# Nanobody swaps against a putative pterin-4-alpha-carbinolamine dehydratase

Target, a putative pterin-4-alpha-carbinolamine dehydratase from Micrococcales: MPAPDVLTTEQVHSNLTALPQWRYGLGALRTVLKCESSASALALFSTIGALAQEANHHPDVDWRYDTLFITLTSHDAGSKVTTRDAALARSISAEALNAGATARPELLRTVEIALDTDDVEAISETWRTALGYKRQGDGSLTDPFGRGPALWFQETTTPNVNRFHLDVTVPYSESAPILATLAGGGAALDDGAAPSFVVATDTQGNRLCICTEHDREVD

Starting nanobody binder, numbered sequentially rather than by an antibody scheme: QVQLVESGGGLVQAGGSLRLSCAASGRTSGIYRVGWFRRAPGKEREFVATIDLIFDDTFYTDSVKGRFTISRDHAKNTVSLQMNSLRPEDTAVYYCAASFRKGLGHLEEFYDYWGQGTRVTVSA

Structure prediction before any mutation:
């Protein structure tokens, strides 16, 4: 199959002006569609299936009662957003509107796991085998089915006592209220790399990162 | 685009100290990691030290552990390499580099932007 036109980050954002239900991050377009009922969600899912078959391009769909979580990326383009993804997102949006579904993009979260180590080669195979993941060129481990969080290795001579931390990617437009809630709950925020990421430390010293899609591209 | 400018190189006697600085400009908020590499005369470029900008975690090549310290100045948006107890073997052109990618910081192919280098000469 020939490689389709991969959209630049600027082109993705341009397409998103007409796609207010969708958010971009980690190489994908994502939405959450809450329907009026489980039956309505099933009917919308069936319609999405028909659209995907006609386009020969398929989203990842996670159906939970009255809610659909939908991810669009082109695996044949290295898990990047293409014109096929944008086109299908437009079709899905139209059918969601016709079905009376409500977009809930503020619910989007994508998790990655970081593990501190001073010797990636010593431990990487254990984690790859246990998780059933594939190794990427950057040394990270990813789920070949895209269901579980990626695991990446933080090289450090002085690992934290809590060797694991989570990166939580949220849509940029939704990040401010999340950060405000964290601060209001007592988390210490280091926003020195905002908007790309904000480091949060809870009241017991456990660390996590709130990440967005902004300022992530190499020119 | 990110631009990196090294400073602080020069001539120093063995046992002395130097502090190198790397100033980043442009679209710097996407940088996850800054590293220092060096090329000695007649040798391949080699990894020296790296710092991630998430938690300021540092990682060093064995030959510089305990002598070199990489650190970040949040106020000036700079990364520094403090080099103490210098040896003639540390003579090299030192390069700073920035990566937008998580993961392996000791491998130069994962750095996206490079400075022009600053020369350090350590005399016996």
């Amino acid at each position: 199959m020939p490689a389709p036109d991969v959209l630049t980050t600027e082109q993705v954002h341009s397409n998103l002006t007409a796609l207010p239900q969708w958010r971009y991050g980690l190489g994908a377009l994502r939405t959450v569609l809450k329907c009026e009922s489980s039956a309505s969600a099933l009917a919308l899912f069936s319609t999405i299936g028909a659209l995907a078959q006609e386009a020969n391009h398929h989203p990842d769909v996670d159906w939970r009662y009255d809610t659909l979580f939908i991810t669009l990326t082109s695996h044949d383009a290295g898990s990047k957003v293409t014109t096929r993804d944008a086109a299908l997102a437009r079709s899905i949006s139209a059918e969601a509107l016709n079905a009376g579904a409500t977009a809930r993009p503020e619910l989007l979260r994508t998790v990655e796991i970081a593990l501190d180590t001073d010797d990636v080669e010593a431990i990487s195979e254990t984690w790859r085998t246990a998780l059933g993941y594939k190794r990427q060129g950057d040394g990270s481990l990813t789920d070949p089915f895209g269901r579980g969080p990626a695991l990446w290795f933080q090289e450090t001579t002085t690992p934290n006592v809590n060797r694991f931390h989570l990166d939580v990617t949220v849509p940029y437009s939704e990040s401010a209220p999340i950060l405000a809630t964290l601060a209001g709950g007592g988390a210490a925020l280091d926003d020195g790399a905002a908007p790309s990421f904000v480091v949060a430390t809870d009241t017991q010293g456990n660390r996590l990162c709130i990440c967005t899609e902004h300022d992530r591209e190499v020119d | 685009q990110v631009q990196l400018v090294e400073s602080g190189g020069g001539l120093v006697q063995a046992g002395g100290s130097l502090r190198l600085s790397c100033a980043a400009s442009g679209r710097t908020s996407g940088i996850y990691r800054v590293g220092w590499f060096r090329r000695a005369p007649g040798k391949e470029r080699e990894f020296v030290a790296t710092i991630d900008l998430i938690f300021d975690d540092t990682f060093y090549t064995d030959s510089v552990k305990g002598r070199f310290t990489i650190s970040r100045d949040h106020a000036k948006n700079t990364v520094s390499l403090q080099m103490n107890s210098l040896r003639p073997e540390d003579t090299a052109v030192y390069y700073c580099a920035a990566s937008f990618r998580k993961g392996l910081g000791h491998l130069e192919e994962f750095y996206d932007y490079w400075g022009q280098g600053t020369r350090v000469t350590v005399s016996a």

Every structure and outcome here comes from computer prediction, not from measurement.

## CDR2 and CDR3 along the target's E155–T157 stretch

Does T58S strengthen the nanobody's binding to the target?

Result: No, predicted binding stays about the same. Threonine and serine both form a backbone-to-backbone hydrogen bond with target T157, which suggests that the main chain matters more here than threonine's methyl group. The starting design remains the baseline.

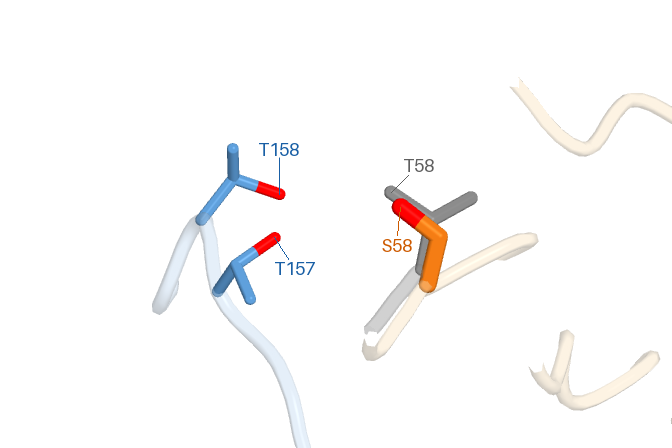
T58S beside target T157 and T158, with the old side chain gray, the new one orange and target residues blue. Only one of the repeated predictions is pictured each time, with dashes for its possible hydrogen bonds; the text counts only contacts that most of the models share.

What's the likely effect of F100Y/G103F/L104K?

Result: Likely a loss in binding, so the mutant is dropped. In the baseline, binder L104 rests against target V120 and E155, while F100 and G103 only graze the target. The mutant cannot be placed reliably. Lysine may suit the valine poorly, or phenylalanine may crowd the loop, but neither swap is tested alone.

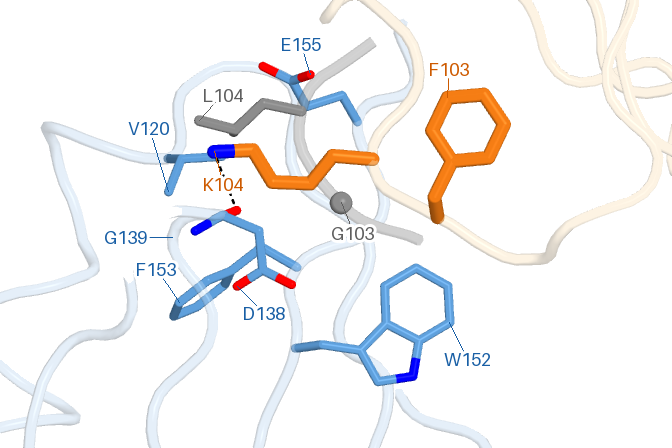
L104K and G103F near target V120, D138, F153 and E155.

## CDR1 and CDR3 around the target's tail and W152

Is R27G expected to increase the binder's affinity?

Result: No; essentially no change is expected, and the baseline stands. Binder R27 only brushes target D215 and D219, and glycine makes no lasting contact. Binder Q1 loses its hydrogen bond to target D219, and binder D52 its packing against target Q154, at no evident cost.

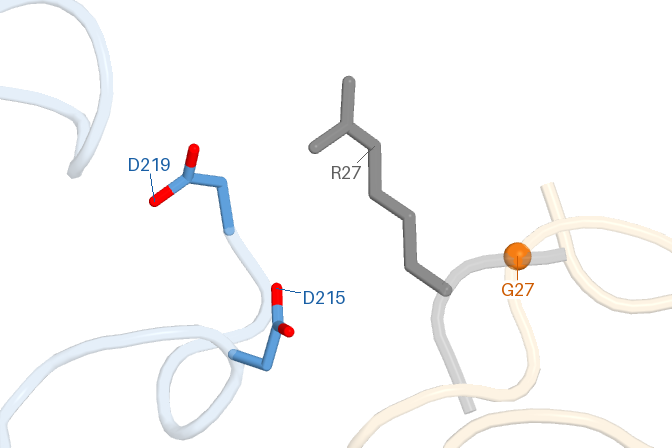
R27G with target D215 and D219.

Does the Y32R mutant lose or gain affinity relative to the baseline?

Result: It gains predicted affinity and becomes the baseline. Tyrosine lies against target F197, whereas arginine reaches both F197 and W152. Its positive charge may suit these aromatic rings and the generally acidic site. Binder D57, F100 and L104 also pick up packing contacts.

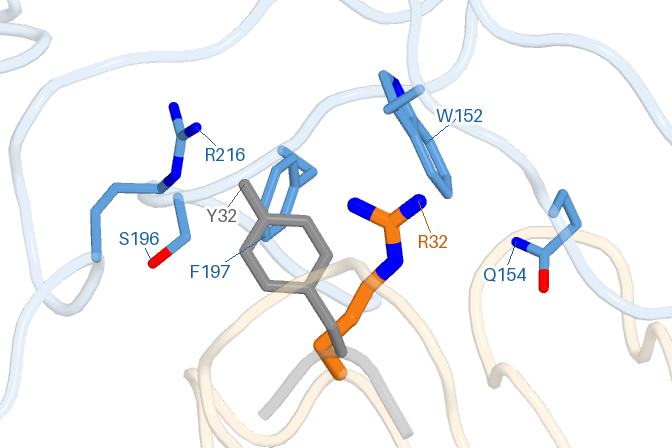
Y32R among target W152, Q154, F197 and R216.

Does R27Y/K102F/D112W strengthen the binder's hold on the target?

Result: No, predicted binding gets far weaker, and the swaps are discarded. In the baseline, binder K102 forms salt bridges with target E112 and D167, binder R27 now pairs with target D215, and binder D112 touches target V218. The mutant has no trustworthy pose. Losing those charge pairs is a plausible cause, though the blame cannot be divided.

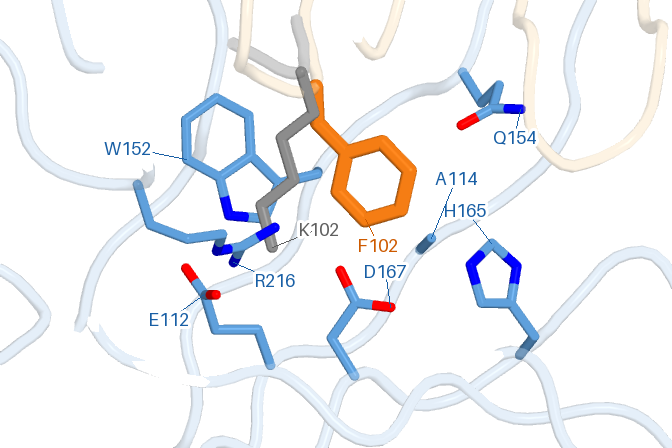
K102F with target E112, W152, D167 and R216.

## CDR2 and its neighbours on the target's strands

True or false: would D57F impair recognition of the target?

Result: True, recognition is predicted to suffer, so D57 stays. The aspartate hydrogen-bonds to target T156, although it sits near the like-charged target D116. Phenylalanine removes that repulsion and adds packing on target D116 and N160, but loses the hydrogen bond. A large nonpolar ring seems ill suited to this polar patch.

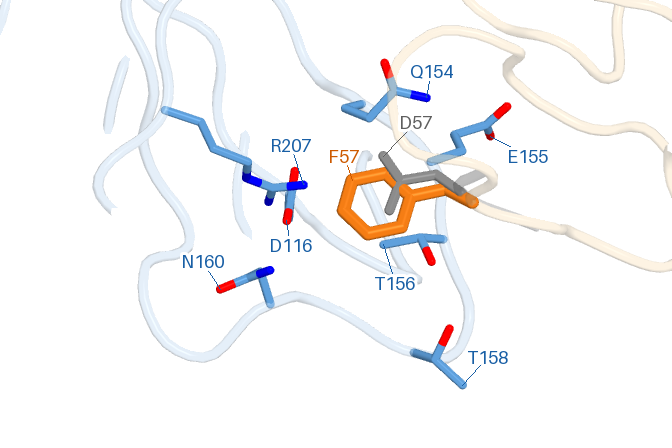
D57F near target D116, Q154, T156 and N160.

Does I54R/F100R strengthen binding to the target?

Result: Yes, it strengthens modelled binding, and both swaps enter the baseline. Binder I54 touches target F197; R54 keeps that contact, adds W152 and C209, hydrogen-bonds to H165 and forms a salt bridge with D167. At binder position 100, packing against target D215 and V218 gives way to hydrogen bonds with the backbone of D215 and E217. Either arginine, or both, could supply the gain.

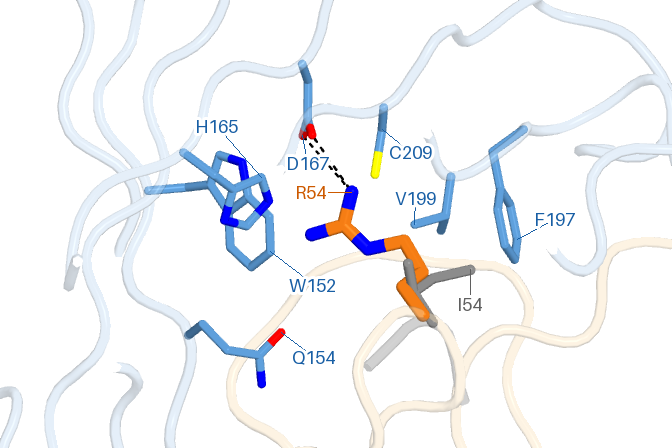
I54R among target W152, H165, D167, F197 and C209.

What's the likely effect of F55D?

Result: Likely a large loss in binding, so F55 is kept. Its ring nestles against target H165, V199, R207 and C209, and with aspartate no dependable complex emerges. This patch probably needs nonpolar bulk, and burying a short, charged side chain there would be costly.

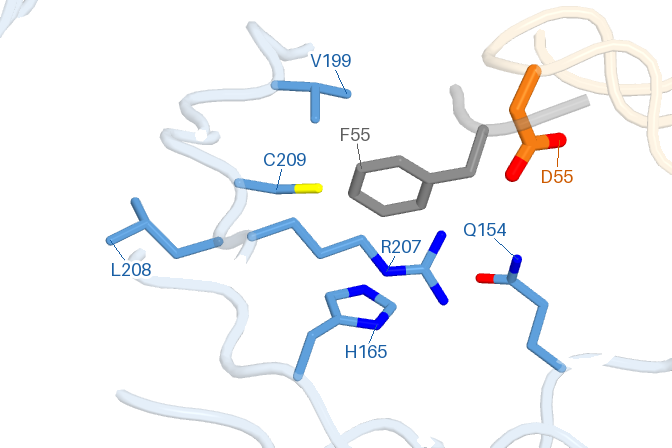
F55D with target H165, V199, R207 and C209.

Is V34A/D56G/D57S expected to increase affinity?

Result: Yes, an increase is expected, and this mutant is the new baseline. Binder positions 34 and 56 have no persistent target contact before or after. S57 still touches target Q154, giving up the hydrogen bond to T156 but also the repulsion from D116. Binder framework residue H74 gains a hydrogen bond to the backbone of target G192. Shedding negative charge without adding bulk may help, though the swaps' separate effects are unknown.

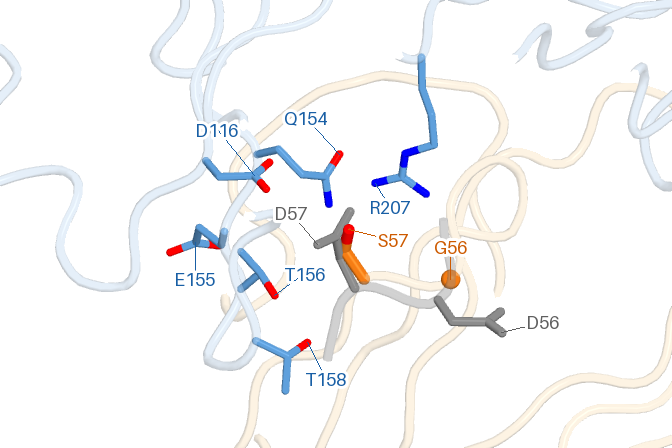
D57S and D56G near target D116, Q154, T156 and R207.

## The target's F197 face and tail

Does R32Y/R100F lose or gain affinity against the baseline?

Result: It loses predicted affinity, so both arginines stay. F100 lies along the target's tail without R100's hydrogen bonds to the backbone. Y32 keeps target F197, adds W152 and hydrogen-bonds to Q154, so touching W152 is unlikely to explain arginine's earlier advantage by itself. Positive charge may matter more.

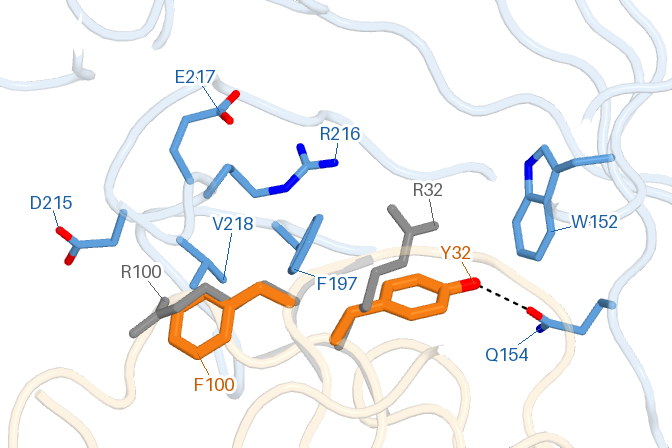
R100F and R32Y with target W152, F197, D215 and E217.

Does D52N/R54G tighten the binder's grip?

Result: No, computed binding gets much weaker, and the baseline holds. Binder position 52 stays in touch with target Q154, now through a hydrogen bond. Glycine, however, gives up R54's salt bridge to target D167 and its packing on F197 and C209. That looks the likelier cause, although D52N may contribute.

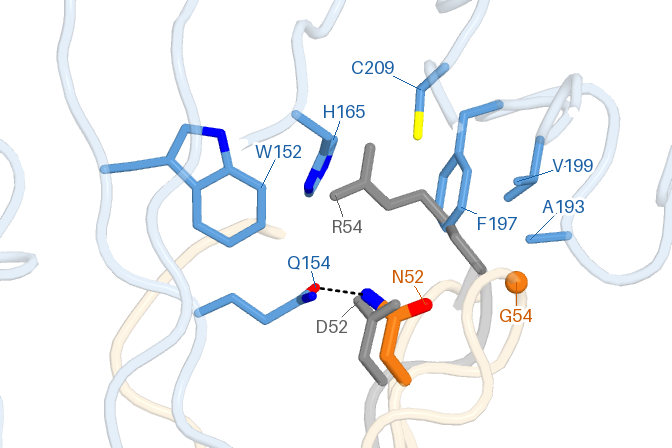
R54G and D52N near target Q154, F197, V199 and C209.

## CDR3 at the target's G137–D138 loop

True or false: would F110L impair recognition of the target?

Result: False; predicted recognition stays steady. Binder F110 leans on target G137 and D138, and leucine retains D138. Binder L104 gains contacts with this loop, while binder R100 loses its hydrogen bond to target E217. The ring appears dispensable, but the baseline keeps F110.

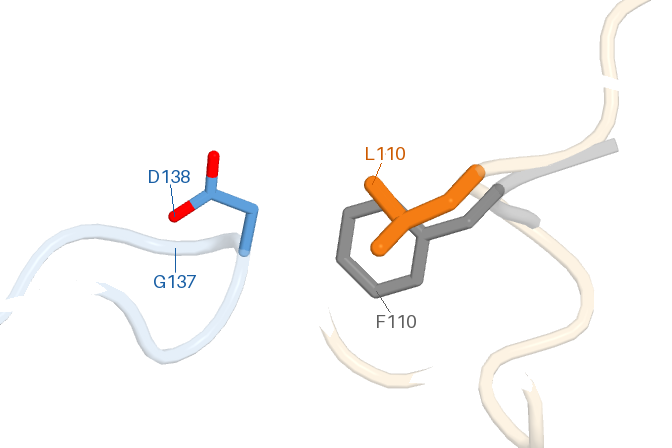
F110L beside target G137 and D138.

## The binder loops around target S196 and F197

Does S29L/I31Y/R32W strengthen binding?

Result: No, binding is predicted to be far weaker, and the mutant is set aside. Binder S29 hydrogen-bonds to target S196 and D215, and binder R32 rests on target F197. In the mutant the pose shifts: L29 and W32 find no stable partner, and Y31, like I31, merely skims F197. The bulkier CDR1 may no longer fit.

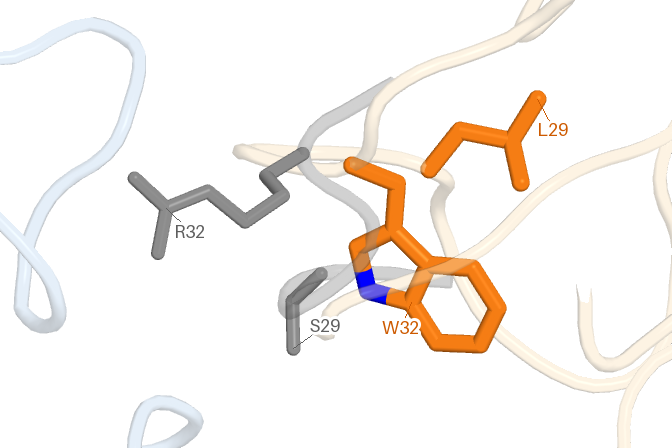
S29L and R32W with the old binder laid onto the new pose, and no target residue near enough to draw.

What's the likely effect of R54L/D112Y?

Result: Likely a loss in binding, leaving the baseline unchanged. L54 preserves packing on target F197 and C209 and adds V199, but cannot form the salt bridge to D167. Binder position 112 touches target V218 either way. The contacts suggest that nonpolar packing does not replace R54's charge, though D112Y could share the blame.

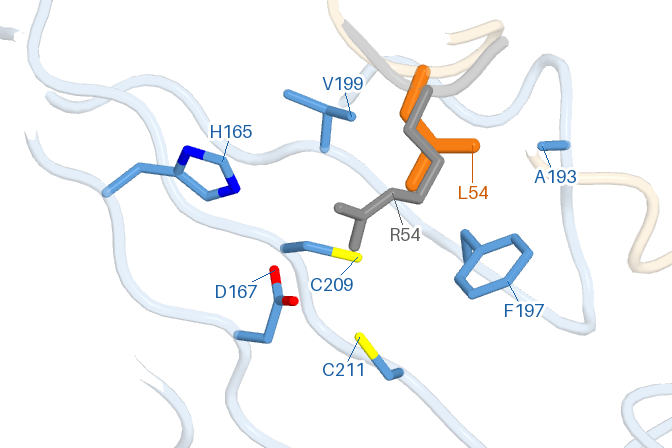
R54L among target D167, F197, V199 and C209.

Is G30N/R54L/R100M expected to increase affinity?

Result: No; a large decrease is expected, and the swaps are not kept. Where binder G30 hardly meets the target, N30 hydrogen-bonds to target S196 and the D215 backbone. But L54 again lacks the salt bridge, M100 loses R100's hold on the tail, and binder S29 loses its hydrogen bond to target D215. These losses apparently outweigh the new bonds.

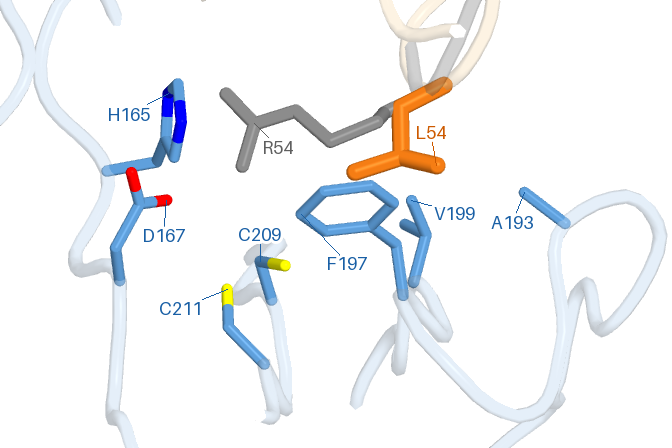
R54L with target H165, D167, F197 and C209.

## What this target wants from a binder

The best design carries Y32R/V34A/I54R/D56G/D57S/F100R. It is predicted to bind far better than the start, with a confidently modelled interface.

Its sequence: QVQLVESGGGLVQAGGSLRLSCAASGRTSGIRRAGWFRRAPGKEREFVATIDLRFGSTFYTDSVKGRFTISRDHAKNTVSLQMNSLRPEDTAVYYCAASRRKGLGHLEEFYDYWGQGTRVTVSA

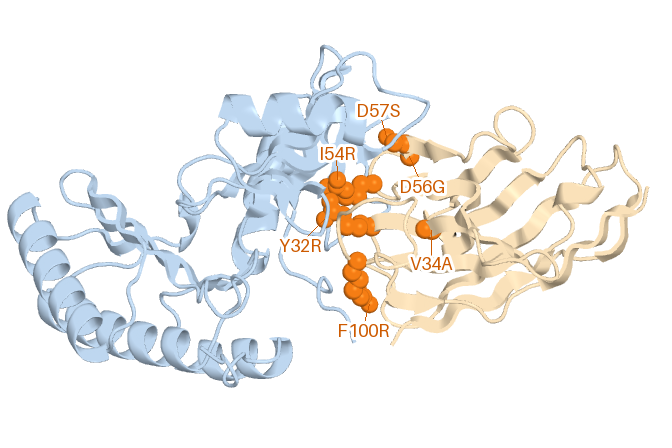
The whole final complex, with the target pale blue, the binder pale orange and side chains that differ from the start as orange spheres.

The predictions favor long, positive side chains facing this acidic surface. Binder R54 pairs with target D167, binder K102 with target E112, binder R100 bonds to the tail's backbone, and binder R32 lies on target F197. Of these, only R32 is supported by a swap made alone.

They also favor phenylalanine at binder position 55, against target V199 and C209, and a small polar residue at 57. Binder S29 supplies hydrogen bonds, while F59 and L104 supply packing, though none is tested individually. Position 58 works through its backbone and accepts serine, and 110 accepts leucine.

The predictions argue against aspartate at 55, phenylalanine at 57, enlarging 29, 31 and 32 together, and combinations that strip the positive charge from 54, 100 or 102.